Client: An aspartate stands out on a helix of my target, a phage ABA sandwich domain-containing protein, where my antibody Fv meets it with a salt bridge.

Target: MSLSDEIKAALEADSDLMDYLTGGIYNDVEEINRQNTPEAFDANGELEPCALIKLGTESKLRSGILNSVNTPITIYFYQRAGYNIIEPAMDLAYVDLNDKKIGSHVWNIEYDIAVHQQRDTALDCALGSLRFVAKRMREIEVAGS

Starting design: VH: DVQLQESGPSLVKPSQTLSLTCSVTGDFFSSGYWSWIRKFPGNRLEYMGYVNYDDTPYYNPSLKSRISITRDTSKNQYYLDLNSVTTEDTATYYCANFHRRYWGQGTLVTVSA VL: DIVLTQSPATLSVTPGNSVSLSCRASQSADNRYHWYQQKSHESPRLLIKFISIRQSGIPSRFSGSGSGTDFTLSINSVETEDFGMYFCQQRMRSLSTFGGGTKLEIK

Backbone model:
Amino acid sequence: MSLSDEIKAALEADSDLMDYLTGGIYNDVEEINRQNTPEAFDANGELEPCALIKLGTESKLRSGILNSVNTPITIYFYQRAGYNIIEPAMDLAYVDLNDKKIGSHVWNIEYDIAVHQQRDTALDCALGSLRFVAKRMREIEVAGS
Amino acid sequence: DVQLQESGPSLVKPSQTLSLTCSVTGDFFSSGYWSWIRKFPGNRLEYMGYVNYDDTPYYNPSLKSRISITRDTSKNQYYLDLNSVTTEDTATYYCANFHRRYWGQGTLVTVSA
Amino acid sequence: DIVLTQSPATLSVTPGNSVSLSCRASQSADNRYHWYQQKSHESPRLLIKFISIRQSGIPSRFSGSGSGTDFTLSINSVETEDFGMYFCQQRMRSLSTFGGGTKLEIK
Repeated sequence: MSLSDEIKAALEADSDLMDYLTGGIYNDVEEINRQNTPEAFDANGELEPCALIKLGTESKLRSGILNSVNTPITIYFYQRAGYNIIEPAMDLAYVDLNDKKIGSHVWNIEYDIAVHQQRDTALDCALGSLRFVAKRMREIEVAGS
Repeated sequence: DVQLQESGPSLVKPSQTLSLTCSVTGDFFSSGYWSWIRKFPGNRLEYMGYVNYDDTPYYNPSLKSRISITRDTSKNQYYLDLNSVTTEDTATYYCANFHRRYWGQGTLVTVSA
Repeated sequence: DIVLTQSPATLSVTPGNSVSLSCRASQSADNRYHWYQQKSHESPRLLIKFISIRQSGIPSRFSGSGSGTDFTLSINSVETEDFGMYFCQQRMRSLSTFGGGTKLEIK
């Protein structure tokens, strides 16, 4: 299970957050649109409040711990109009992830920054984002571990 | 678009287990919350519980000793089992996805001897 | 659990008139209050989410308002297809609860 899958799973476990994000939470796509994320839109083609998880540029930790890295995580929150759904959703996601261990290989997820009250020009909608850094052990294709 | 459909028996005897299936169309099943709600005679609605993406269920405390909600992602189905039913469990049972506002058509289950 | 009390239990109205349905919560669920309509032999349908946001496709004669623990669904100029049951719902913490419902019927 990838880091982005583990983050998605941790957020989806919060039923209060999922009440706000009626359009769902996505990873492994470049953008929210009708083609790639059709369920982010209702039957009338209107965008439902939703989120997209993106991983950033990973860097080596400077400690003596082998295979340890810092992995940036950005979560984008979308709402058709206004911010009254994604702002509480961002607060819940902050509580869900900050200072948490996610899975067996993440030691800590640290809050970095939030960007409030922006616009997504492609979707013509409200946008906000949270950024975290995961301190973790890098694990690739662990068979039989 | 997501569509939900309940199936199962319409008559169950007291003390037996009520078992229902909800069939879900769409690729969204594995990532959503999937719930059961019932409507009693007299129009009272009761939220029974849900199962999430990782098969973790959350149950109404009044039902916790009798209820089981499980799923099978390979069949796009999730299930309700309600043990030790009484006539007070007579209701119309709905499957639903609350955060998407999708509901099944409902199925009436009568509990009688 | 948060108890939702709806009033009145039954509301008789002549089509064309306006009505207001009340929902009162025993404690706050922030803005997570929703309204549903259920017509005879149909499943519930979401009308209003988060106190005042109409679900896509819901006619503008439906509106929601309120604050704290007191919330109102308003129907301006009731139409014949509007008769049926109306439920409020809260979604706070792990589970949700519904109000007891208001039946809207022809006078």

Consultant: That is Asp19, numbering sequentially along each chain, as I also do for VH and VL. Every structure and binding effect here is a computed prediction, not a laboratory measurement.

Client: The first candidate combines VL S56E and R91T. Ser56 in CDR-L2 hydrogen-bonds to target Asp42 and Asn44 and rests against Glu46; Arg91 in CDR-L3 makes the Asp19 bridge. Would it be preferred over the start?

Consultant: No, the start is predicted to bind far better and remains the working design. No reliable pose emerges. Adding negative charge beside an acidic loop and removing Asp19's positive partner could each hurt.

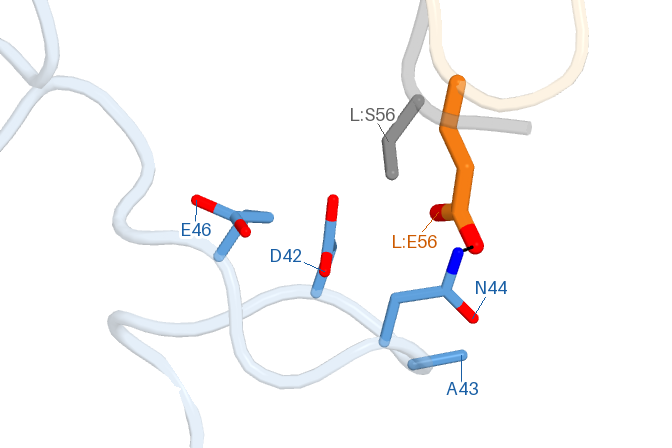
VL S56E with target Asp42, Ala43, Asn44 and Glu46, showing the old side chain in gray, the new in orange and the target's residues in blue. These views use one predicted model apiece and draw its polar contacts as dashes; the description keeps to bonds found in a majority of the models.

Client: Assess whether VH R100Q with VL F50L and S56P damages predicted binding. Arg100 in CDR-H3 hydrogen-bonds to the backbone of target Thr22 and Glu39, Phe50 in CDR-L2 lies against Tyr20 and Ile85, and Ser56 holds the acidic loop.

Consultant: It does; predicted binding suffers badly, with no dependable pose. Losing a charge, an aromatic ring and a hydroxyl together leaves the cause uncertain.

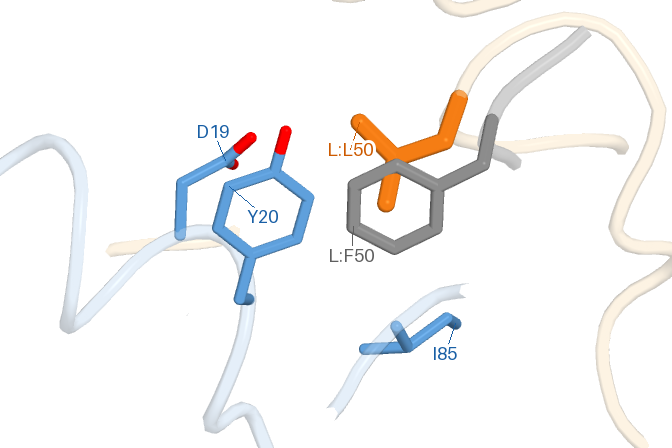
VL F50L, laid onto the earlier design's pose, with target Asp19, Tyr20 and Ile85.

Client: Take VH F28S with VL R32L and R91K. In the CDR1 loops, Phe28 touches target Glu39, and Arg32 lies across Asp16, Asp19 and Tyr20; Arg91 bridges to Asp19. Is this candidate predicted to bind less well than the working design?

Consultant: Yes, much weaker binding is predicted, and the model cannot place the antibody confidently. Leucine may suit those aspartates poorly, but no edit can be singled out.

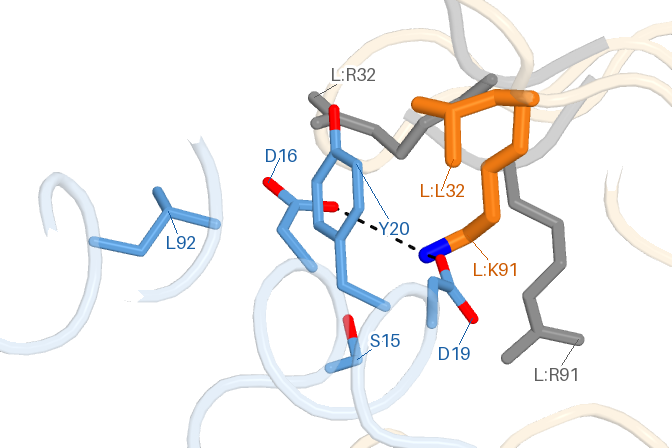
VL R32L and R91K with target Ser15, Asp16, Asp19, Tyr20 and Leu92.

Client: Does predicted binding get worse or better with VL R91K alone, replacing that bridging arginine?

Consultant: Better, the prediction says, so this becomes the working design. Lysine keeps the salt bridge and packing with Asp19, while VH His99 gains a hydrogen bond to target Ser15. Perhaps the slimmer cation lets its neighbours settle. The previous candidate's failure now points toward F28S, R32L or the combination.

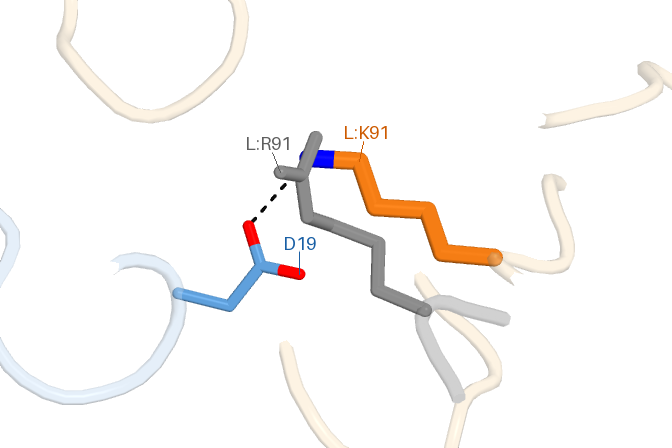
VL R91K with target Asp19.

Client: Say what VH Y53M and F98Y with VL N31M do. Tyr53 in CDR-H2 hydrogen-bonds to target Ala9's backbone and touches Glu12. Phe98 in CDR-H3 grazes Ser15 and Asp19, and Asn31 in CDR-L1 hydrogen-bonds to Tyr20.

Consultant: They tighten the modelled interaction, and all three carry forward. Met53 nestles against Glu12 and Ala13, Met31 meets Tyr20 and Asn84, and Tyr98 stays peripheral. VL Arg32 also gains a salt bridge to Asp19. Flexible nonpolar packing may repay the lost hydrogen bonds, though the credit cannot be divided.

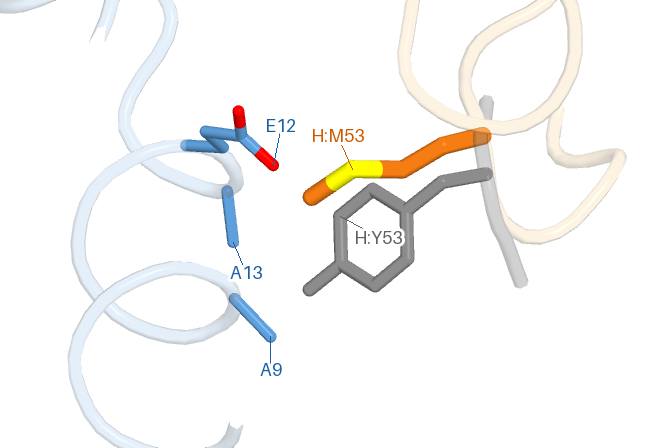
VH Y53M with target Ala9, Glu12 and Ala13.

Client: What is your estimate for VH F28K with VL F50M and I53S? Phe28 touches target Glu39, Phe50 covers Tyr20 and Ile85, and Ile53 in CDR-L2 also meets Ile85.

Consultant: They weaken binding greatly, by this computed estimate, leaving no trustworthy pose. I suspect that thinning the hydrophobic cover over Ile85 costs something, although F28K may contribute.

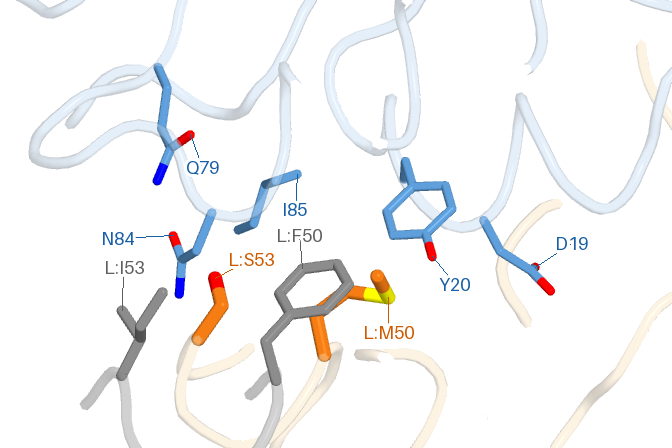
VL F50M and I53S with target Asp19, Tyr20, Gln79, Asn84 and Ile85.

Client: Would VL S56T be preferred over the working design? Ser56 hydrogen-bonds to target Asp42 and Asn44, reaching Asn44 through its backbone too, and touches Glu46.

Consultant: No, the working design is predicted to bind far better. Threonine holds Asp42 but loses Asn44 and Glu46, and VH His99 lets go of Ser15. The loop seems to need a hydroxyl with little bulk around it, which would also fit the glutamate and proline candidates.

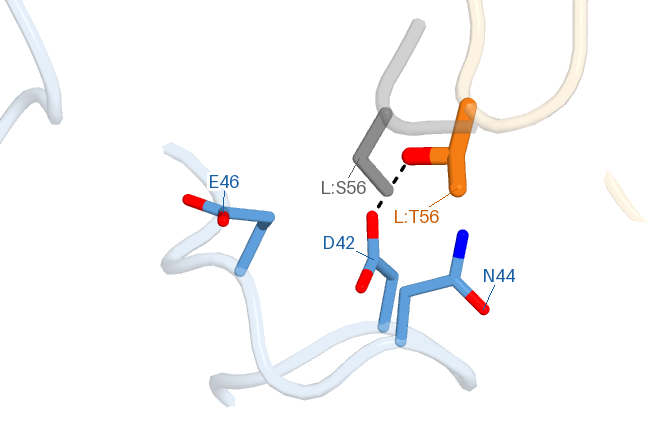
VL S56T with target Asp42, Asn44 and Glu46.

Client: Assess whether VL I53E, replacing the isoleucine against target Ile85, damages predicted binding.

Consultant: It does; computed binding suffers severely. Glutamate finds no lasting partner, the antibody shifts, and VH His99 loses Ser15. A carboxylate is probably a poor substitute on this hydrophobic spot.

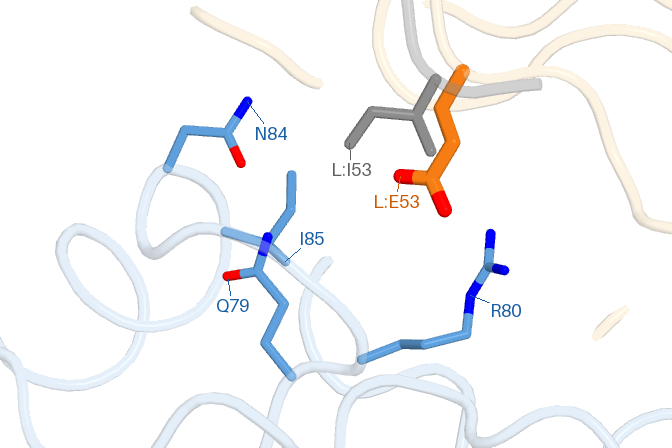
VL I53E with target Gln79, Arg80, Asn84 and Ile85.

Client: Consider VH Y33F with VL K49M and S56T. Tyr33 in CDR-H1 hydrogen-bonds to the backbone of target Glu12 and Ala13 and touches Ser15. Framework Lys49 bridges to Glu48, and Ser56 grips the acidic loop. Is this candidate expected to bind less well than the working design?

Consultant: Yes, far weaker binding is predicted, without a credible pose. S56T is damaging by itself, so the cost of removing the tyrosine hydroxyl or the lysine charge remains unknown.

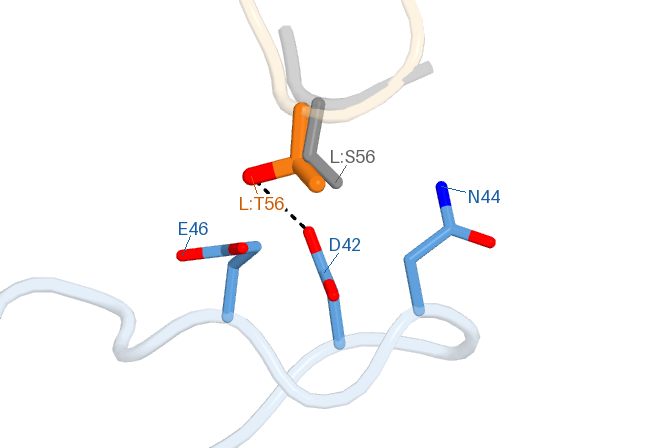
VL S56T with target Asp42, Asn44 and Glu46.

Client: Does modelled binding get worse or better with VH Y98L? Tyr98 only brushes target Ser15 and Asp19.

Consultant: Worse, according to the prediction. Leucine makes no persistent contact, while VL Met31 loses Tyr20 and VL Ser56 loses part of its grip. The direct contacts explain little; an aromatic ring here may support the surrounding loops.

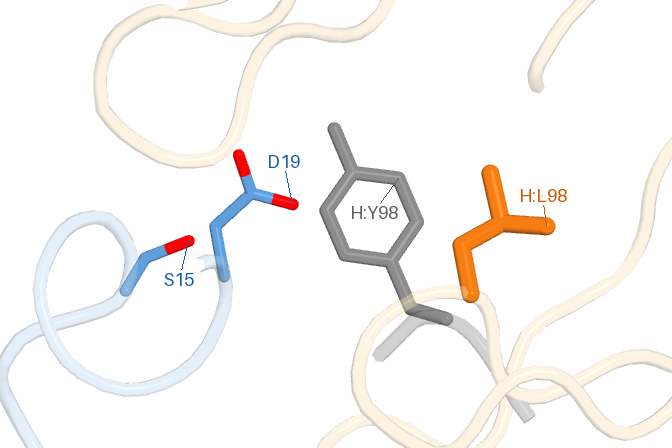
VH Y98L with target Ser15 and Asp19.

Client: Say what VH R101Y with VL R93G does. In the CDR3 loops, Arg101 currently bridges to target Glu48, while Arg93 has no stable contact.

Consultant: The pair tightens the predicted interaction and joins the working design. Tyr101 lies against Thr22, and Gly93 stays unengaged. The gain comes despite VH Asp27 nearing the like-charged Glu39. With VL Lys49 serving Glu48, ring packing may be worth more than another salt bridge, or glycine may relax CDR-L3.

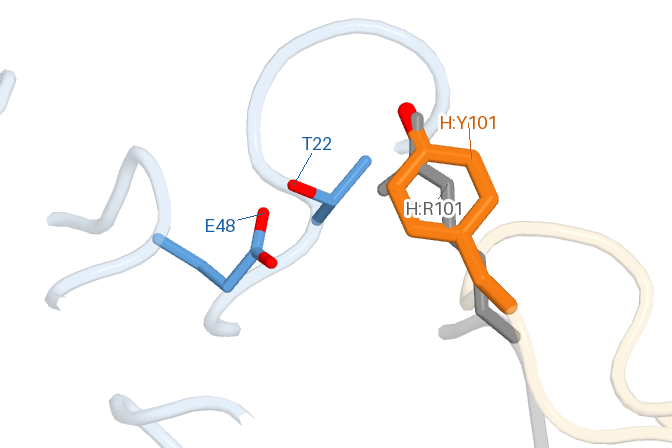
VH R101Y with target Thr22 and Glu48.

Client: What is your estimate for VH H99S with VL K49R? His99 hydrogen-bonds to target Ser15's side chain and backbone and packs against Ser15, Met18 and Asp19. Lys49 pairs with Glu48.

Consultant: They are predicted to weaken binding sharply. The pose moves, Ser99 merely skims Met18 and Thr22, and Arg49 loses the bridge, only brushing residues such as Asp19 and Tyr20. Serine is probably too short, and arginine may not fit where lysine does; either could be responsible.

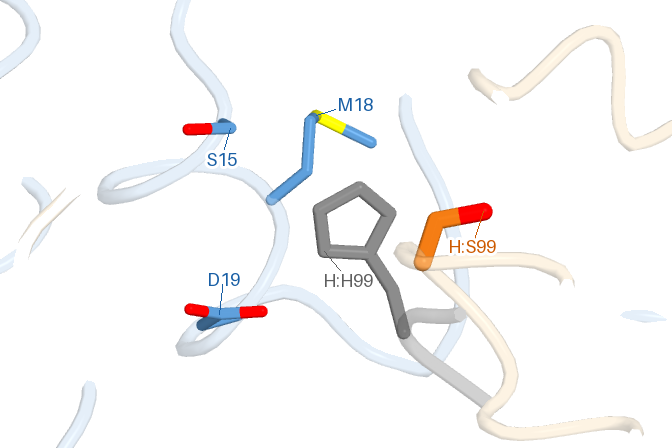
VH H99S with target Ser15, Met18 and Asp19.

Client: Would VH Y101K with VL Q55A be preferred? Tyr101 rests on target Thr22, and Gln55 in CDR-L2 lightly touches Asp42 and Glu48.

Consultant: No, the working design is expected to bind better. Neither new residue keeps a steady contact, and lysine does not recover arginine's former bridge to Glu48. That fits a benefit from the ring on Thr22, though Q55A may share the blame.

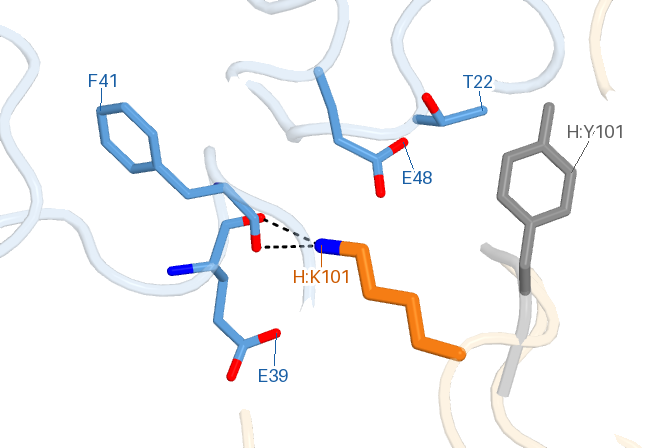
VH Y101K with target Thr22, Glu39, Phe41 and Glu48.

Client: Assess whether VH H99Q with VL R32L damages predicted binding. His99 holds target Ser15, Met18 and Asp19. Arg32 now bridges to Asp16 and Asp19 and hydrogen-bonds to Tyr20.

Consultant: It does; modelled binding suffers heavily. Gln99 gives up Ser15 and scarcely reaches Met18 and Thr22. Leu32 still packs against Asp19 and Tyr20 but cannot make salt bridges or side-chain hydrogen bonds. Both losses plausibly matter.

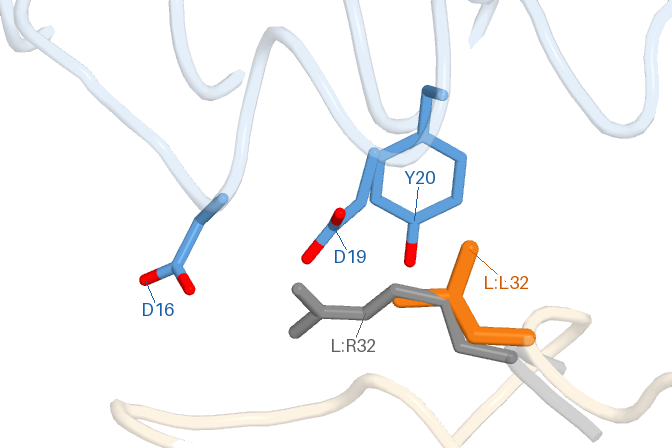
VL R32L with target Asp16, Asp19 and Tyr20.

Client: Which design comes out best overall?

Consultant: The one carrying VH Y53M, F98Y and R101Y with VL N31M, R91K and R93G. It is predicted to bind far better than the start, with a confidently modelled interface.

Final design: VH: DVQLQESGPSLVKPSQTLSLTCSVTGDFFSSGYWSWIRKFPGNRLEYMGYVNMDDTPYYNPSLKSRISITRDTSKNQYYLDLNSVTTEDTATYYCANYHRYYWGQGTLVTVSA VL: DIVLTQSPATLSVTPGNSVSLSCRASQSADMRYHWYQQKSHESPRLLIKFISIRQSGIPSRFSGSGSGTDFTLSINSVETEDFGMYFCQQKMGSLSTFGGGTKLEIK

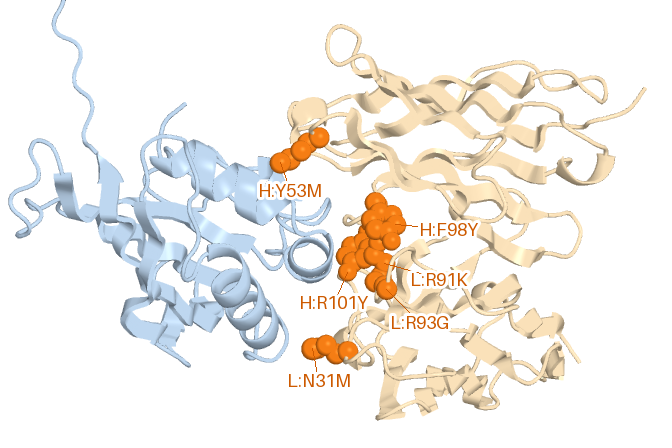
The whole final complex, with the target pale blue, the binder pale orange and side chains that differ from the start as orange spheres.

Client: What does this target want from a binder?

Consultant: The predictions favor positive partners for its acidic residues: VL Lys91 and Arg32 around Asp19 and Asp16, and VL Lys49 at Glu48. They favor hydrogen bonding from VH Tyr33 and His99 around Glu12 to Ser15, from VH Arg100 to Glu39's backbone, and from a small serine at VL 56 to Asp42 and Asn44.

Nonpolar packing completes the interface: VL Met31, Phe50 and Ile53 across Tyr20, Asn84 and Ile85, VH Met53 near Ala9 and Glu12, and VH Tyr101 on Thr22, with an aromatic at VH 98.

Single edits give the clearest support for lysine at VL 91, and the clearest warnings against extra bulk at VL 56, negative charge at VL 53 and leucine at VH 98. Replacing VH His99 or VL Arg32, Lys49 or Phe50 also looks unfavorable, though that evidence comes only from combined edits.